# Binder mutations against a putative iron-siderophore ABC transporter

The target was the ATP-binding protein of a putative iron-siderophore ABC transporter from Tissierellia.

Target sequence: MNHLDEPLNNLDMKHSVEIMKTLRRLVDELGKTVGLVVHDINFASCYSDYVVILNNGRIAKEGGVDEIINKEILEDIYKIEFNIQDIKNNRICVYY

Starting binder: MIIAIMLGNGESEAEEPEPIFDEGLGMPIGIFDNDPESEEERIRRVRREQVKLAREYERLLNQ

In silico complex, binder last:
């Protein structure tokens, strides 16, 4: 059975957002540095300070979040069209 | 693979928290103290360690 868990995807999204917010507070309030792998560029855009994009084990691009969340950069990396929208103090990457 | 890094100010009074395994994200979360080093050196260290954690986690899941 290869069909994986649409109901769990909804729970994963809620937990993912809660975890990202908790980590952001840990960083902001306690001064720690946090590293994690994310599967959605929008989690990196909304919550991180620095982004590393790896392709085949090599760094394709890295930099501060404001530098990396950029139409031209993301289109070059992912080879699809991107549009960057500013919504409620977040830059949201839309890719059609 | 996308590594997100959140950079704190280096002044921590808290105890070392336990690593967090989050089923929603599927990868371990690295929590690091700020060593006396440049920001670029810290980013490089955190990136290296996070890759190691991710690879070890994947190895354990494949047992």
């Amino acid at each position: 059975m290869n069909h994986l868990d649409e109901p769990l995807n909804n729970l994963d999204m809620k937990h993912s957002v809660e975890i990202m917010k908790t980590l952001r507070r840990l960083v902001d309030e306690l001064g720690k540095t946090v590293g994690l792998v994310v599967h959605d560029i929008n989690f990196a855009s909304c919550y991180s300070d620095y982004v590393v994009i790896l392709n085949n084990g090599r760094i394709a691009k890295e930099g501060g979040v404001d530098e990396i969340i950029n139409k031209e950069i993301l289109e070059d990396i992912y080879k699809i069209e991107f549009n960057i929208q500013d919504i409620k103090n977040n830059r949201i990457c839309v890719y059609y | 693979m996308i590594i997100a890094i959140m950079l704190g100010n280096g002044e921590s009074e808290a105890e070392e928290p336990e690593p967090i395994f989050d089923e929603g994200l599927g990868m371990p979360i690295g929590i690091f103290d700020n060593d006396p080093e440049s920001e670029e050196e810290r980013i490089r260290r955190v990136r290296r360690e996070q890759v190691k954690l991710a690879r070890e986690y994947e190895r354990l899941l494949n047992q």

All structures and outcomes described here were predicted, and none was measured.

## The first strand and the flanking loops

The complex bearing Ala4Lys + Arg42Gln was predicted to be much looser than with the template, the best design so far and initially the starting binder. Binder Ala4, in the first strand, had rested against target Val38 and Ala44, while helical Arg42 had hydrogen-bonded to target Thr33. The candidate could not be placed reliably. A long, charged lysine may have been unsuited to alanine's nonpolar site.

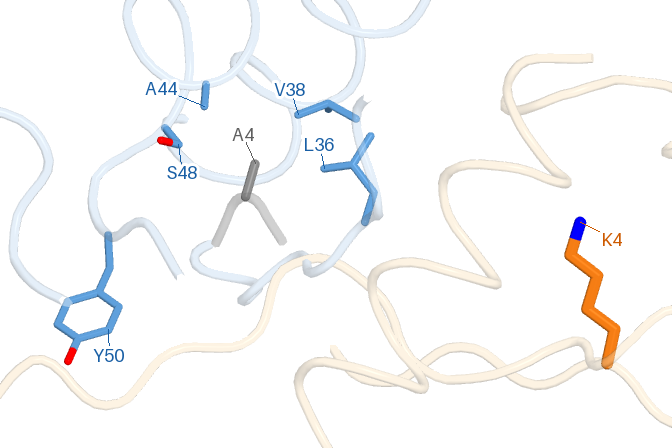
Ala4Lys laid onto the template's pose near target Leu36, Val38 and Ala44, with the old side chain gray, the new one orange and target residues blue. Each close-up shows one of several predicted models, with close polar atoms joined by dashes; a bond that most other predictions lack is treated as absent in the text.

Glu15Asp + Asn34Ser was a probable impairment. Binder loop position 15 made no stable contact with either side chain, and Ser34 kept asparagine's hydrogen bonds to target Thr33 and the Gly31 backbone. The contacts left the decline unexplained.

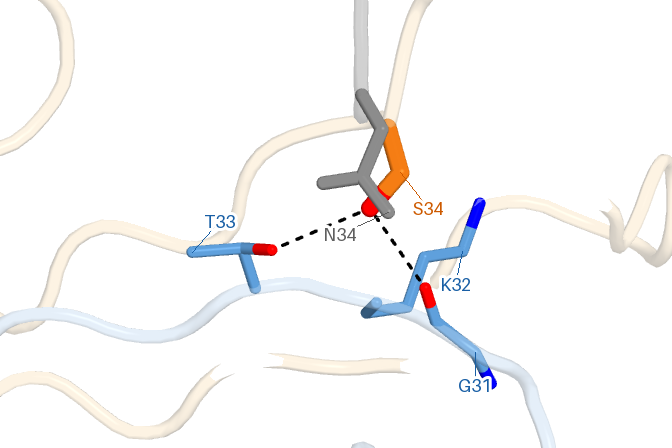
Asn34Ser beside target Gly31, Lys32 and Thr33.

Taken together, Asp22Glu + Asn34His appeared to disfavor binding in the model. Binder position 22, in the second strand, lost target Ile19, and His34 retained none of asparagine's hydrogen bonds. The binder shifted, and its third strand lost the backbone pairing between Gly30 and target Gly35, suggesting a disturbance beyond the mutated sites.

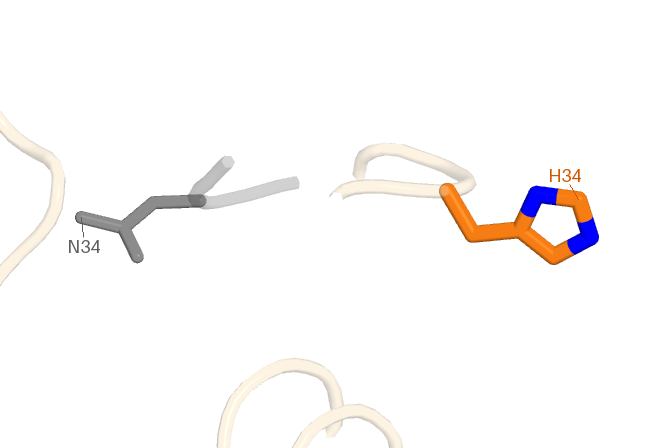
Asn34His with the old binder laid onto the new pose and no target residue near enough to draw.

The predicted consequence of Ile31Leu + Ile43Thr was weakened binding. Binder Ile31, in the third strand, had lain against target Leu26 and Lys32, and helical Ile43 against target Tyr50. Neither replacement held a contact, and the pose moved again. Altered branching at 31 or a smaller, more polar side chain at 43 could have been responsible.

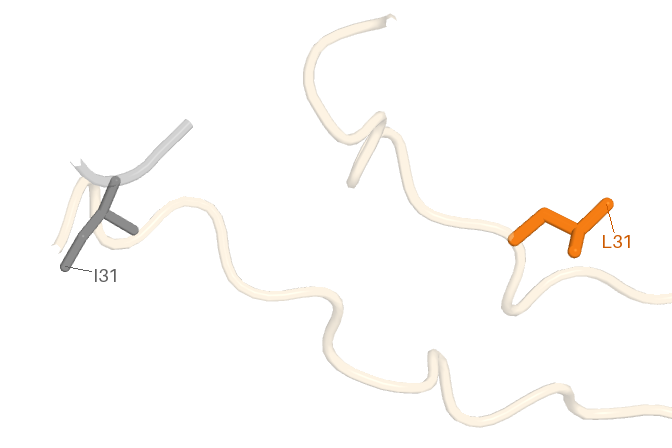
Ile31Leu with the old binder laid onto the new pose and no target residue within drawing range.

Carrying Leu7Ile + Asn34Leu + Arg42Trp, the modelled complex appeared less stable than the template. Binder Ile7 kept target Asp49 and added a backbone hydrogen bond to target Arg24. However, binder Leu34 and Trp42 both gave up hydrogen bonds to target Thr33, and the pose shifted. Greasier side chains probably served this polar patch poorly.

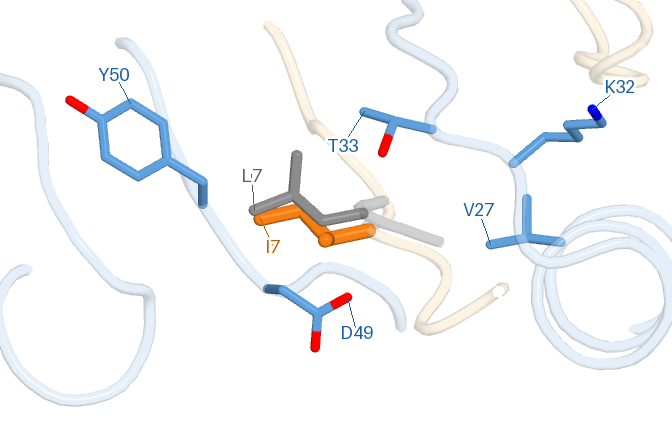
Leu7Ile among target Val27, Lys32, Thr33, Asp49 and Tyr50.

## Around target Gly35 and Leu36

The complex bearing Gly30Met + Gln50Met was predicted to be tighter than with the template, and this candidate replaced it. Binder Met30 preserved the backbone pairing with target Gly35, while helical Met50 covered target Gly35 and Leu36 as glutamine had. Methionine plausibly favored strand structure more than glycine did and matched this nonpolar surface better than glutamine, although the two effects were not separated.

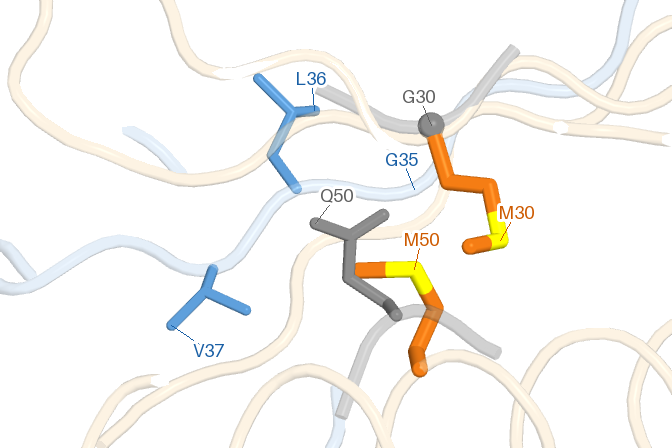
Gln50Met and Gly30Met beside target Gly35, Leu36 and Val37.

Met30Gly + Met50Leu was a probable impairment. Binder Gly30 still paired with target Gly35, but Leu50 reached only that glycine and lost target Leu36. Either renewed strand flexibility or leucine's shorter reach may have been costly.

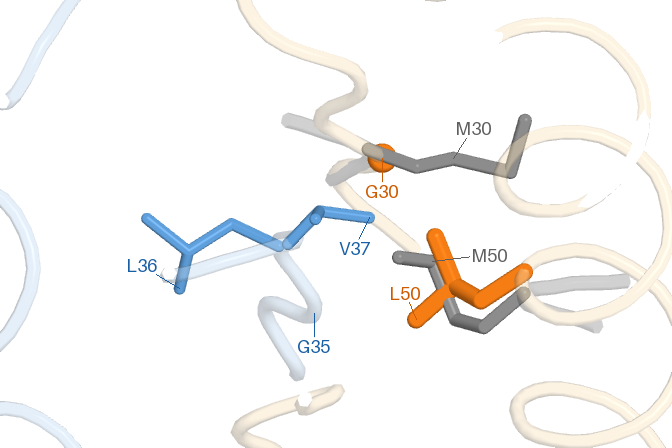
Met30Gly and Met50Leu beside target Gly35, Leu36 and Val37.

## The strand edges and the helix

As a set, Leu7Trp + Gly8Gln + Glu58Asn appeared to disfavor binding strongly in the prediction. Binder Trp7 added contacts with target Arg24 and Tyr50, and helical position 58 lost only a faint touch on target Gly57. Binder Gln8 exchanged glycine's backbone bonds to target Lys32 and Thr33 for contacts with Val27 and Asp28. The loop leaving the first strand may have depended on glycine's conformational freedom.

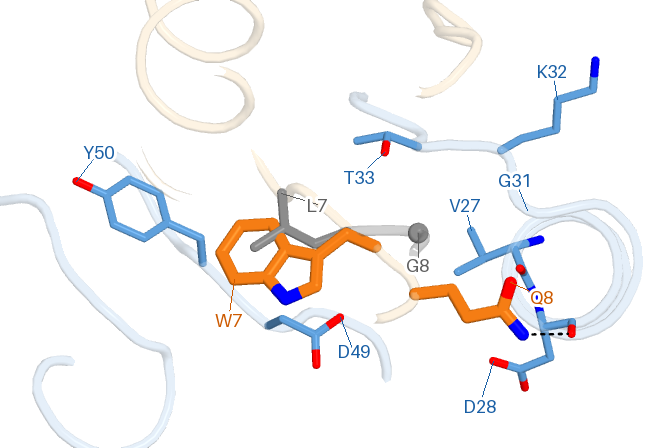
Leu7Trp and Gly8Gln near target Val27, Asp28, Lys32, Thr33, Asp49 and Tyr50.

The predicted consequence of Asp22Leu + Pro28Ala was strengthened binding, and both mutations entered the template. Binder Leu22 gave up aspartate's contacts with target His15 but stayed on Ile19, a natural partner for a hydrophobic side chain. Binder Ala28 kept proline's backbone pairing and packing with target Val37. Nearby, binder Gly26 gained a backbone hydrogen bond to target His39, so removing proline may have relaxed the third strand.

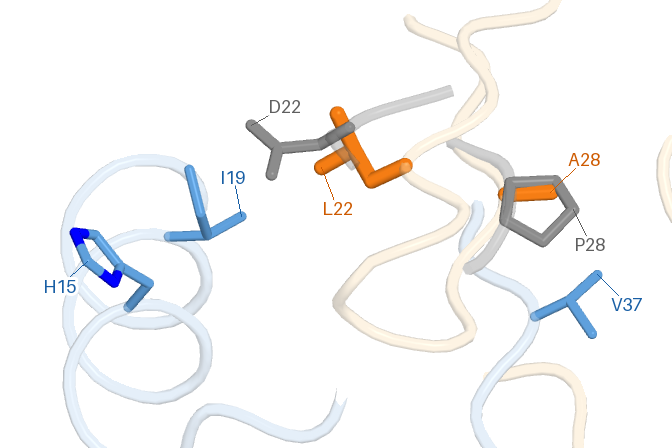
Pro28Ala and Asp22Leu with target His15, Ile19 and Val37.

Carrying Ile5Leu + Pro19Tyr, the modelled complex appeared less stable than the template. Binder Leu5 reproduced isoleucine's backbone bonds to target Asp49 and Tyr50 and its packing on Tyr50. Binder position 19, in the second strand, had no lasting contact before or after, so the interface offered no explanation.

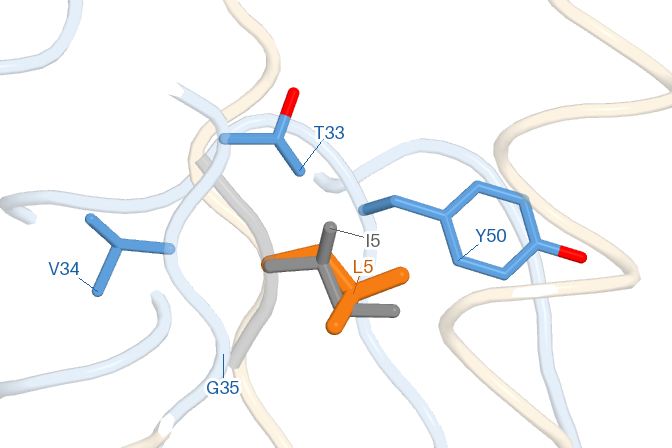
Ile5Leu near target Thr33, Val34, Gly35 and Tyr50.

The complex bearing Ile5Leu + Val51Leu was predicted to be about as tight as with the template, which was retained. Binder Leu5 again behaved like isoleucine. Helical Leu51 settled against target Leu54 and Ile59, where valine had only grazed Ile59, but binder Arg47 and Arg55 lost contacts with target Val52 and Gly57, respectively. These changes may have cancelled.

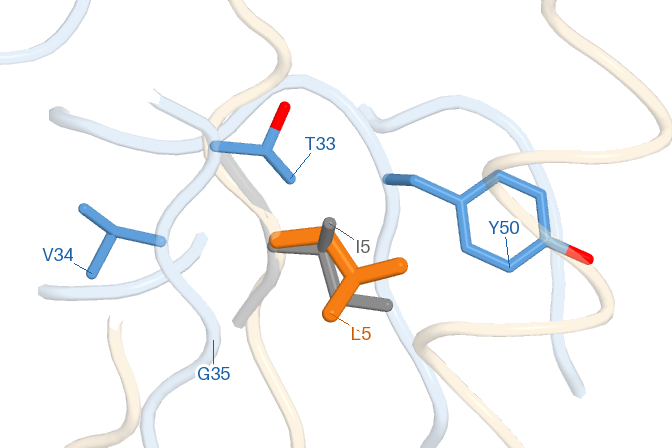
Ile5Leu with target Tyr50 and Thr33 to Gly35.

## The face formed by target Met20 and Leu23

Gly24Val + Met27Trp + Ile31Gln was a probable severe impairment. Binder loop position 24 lost a marginal contact with target Asp12. In the third strand, Trp27 added target Leu36 and Val38 to methionine's partners Ser16, Met20 and Phe43, whereas Gln31 lost target Leu26 and Val34 and kept only Lys32. Crowding at 27, polarity at 31 or a constrained loop could each have outweighed the added packing.

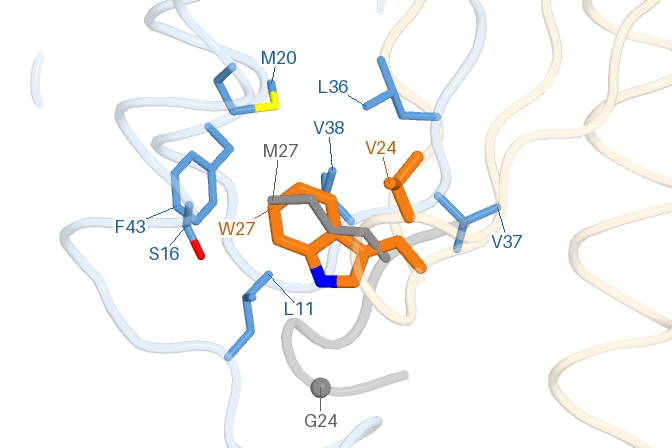
Met27Trp and Gly24Val near target Leu11, Ser16, Met20, Leu36, Val38 and Phe43.

In combination, Met1Val + Met6Gln + Ile43Leu appeared to disfavor binding greatly in the model. Binder Val1 added packing on target His39 and Leu54, and Leu43 remained on target Tyr50. Binder Met6 had nestled among target Leu23, Arg24, Val27, Leu36 and Tyr47; glutamine lost the first two, although it hydrogen-bonded to the Tyr47 backbone. An amide in this largely hydrophobic pocket was the most plausible cause.

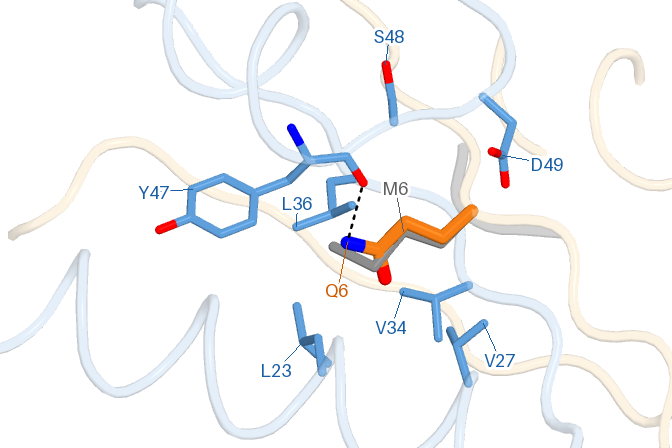
Met6Gln among target Leu23, Val27, Val34, Leu36 and Tyr47.

## The periphery and the surface near target Val37

The predicted consequence of Gly24Gln + Arg55Asn was preserved binding, and the template stood. Binder Gln24 skimmed target Asp12 as glycine had, and helical Asn55 lost arginine's hydrogen bond to the target Gly57 backbone. That peripheral bond apparently contributed little.

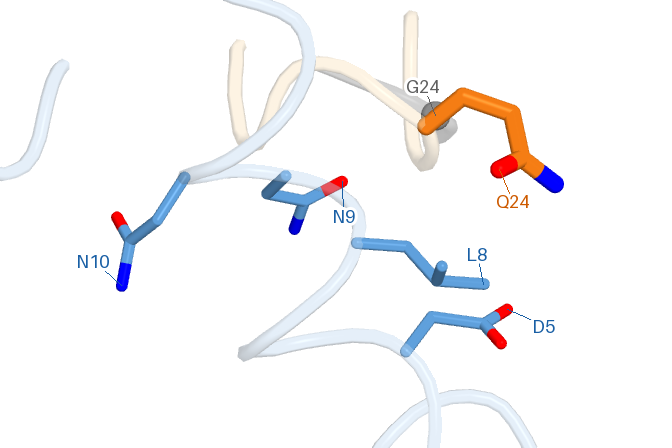
Gly24Gln near target Asp5, Leu8, Asn9 and Asn10.

Carrying Ile5Leu + Asn9Glu + Tyr57Phe, the modelled complex appeared more stable than the template and succeeded it. The mutated binder positions kept their partners: Leu5 on target Tyr50, loop residue Glu9 just reaching target Gly31, and helical Phe57 on target Val37. Elsewhere, binder Met6 regained target Val34, and binder Asn34 engaged target Lys32 and the Thr33 backbone. Phenylalanine may have suited the nonpolar valine better, but no mutation was isolated, and Ile5Leu had now accompanied a loss, a tie and a gain.

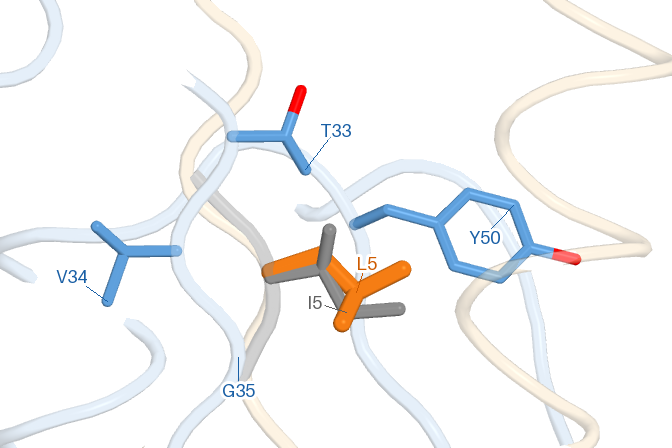
Ile5Leu alongside target Thr33, Val34, Gly35 and Tyr50.

The complex bearing Phe32Met + Leu53Ser was predicted to be far looser than with the template. Binder Met32 kept its strand pairing and packing with target Thr33, and helical position 53 lost only a slight contact with target Val37. Binder Leu25 and Gly26 also released target Asp12 and His39. Such modest changes hardly explained the drop; the replaced residues may have supported the binder's own fold.

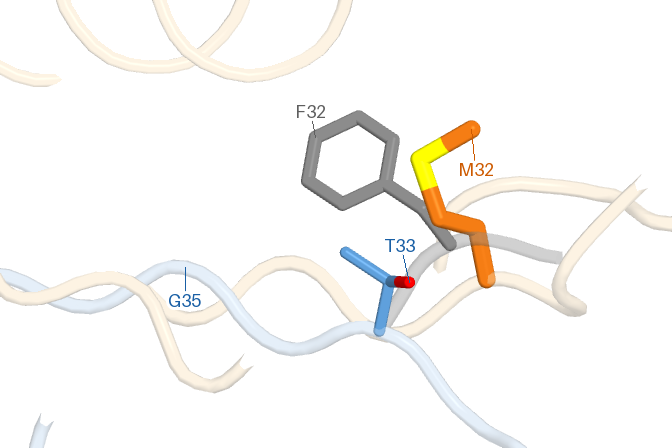
Phe32Met beside target Thr33 and Gly35.

## What the predictions favored

The best design combined Ile5Leu, Asn9Glu, Asp22Leu, Pro28Ala, Gly30Met, Gln50Met and Tyr57Phe. It was predicted to bind far better than the starting binder, through a confidently modelled interface.

Best binder: MIIALMLGEGESEAEEPEPIFLEGLGMAIMIFDNDPESEEERIRRVRREMVKLAREFERLLNQ

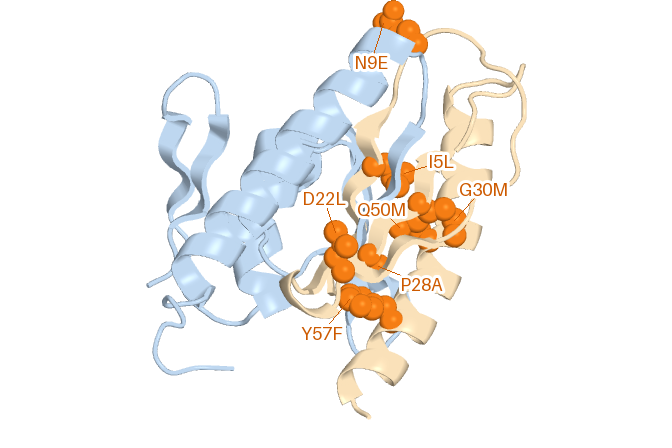
The whole final complex, with the target pale blue, the binder pale orange and side chains differing from the start as orange spheres.

The predictions favored a binder whose first and third strands, around positions 1–7 and 28–32, paired backbone to backbone with target residues 32–38 and 49–54. Because mutations always came in groups, the side-chain preferences remained inferences. The binder fared best with small Ala4 against target Ala44, Met6 in the pocket of target Leu23, Val27 and Tyr47, Met27 on target Met20, and Ile31 on target Val34. Its helix favored hydrophobic residues at 43, 50 and 57, facing target Tyr50, Leu36 and Val37, respectively. Around target Gly31 to Thr33, the preferred binder residues were flexible Gly8 and hydrogen-bonding Asn34 and Arg42.

The predictions argued against charged or polar side chains at binder positions 4, 6 and 31, tryptophan at 7 or 27, and replacement of Gly8 or Asn34. They also favored keeping binder Phe32 and Leu53, whose joint replacement was costly despite little change in their direct contacts.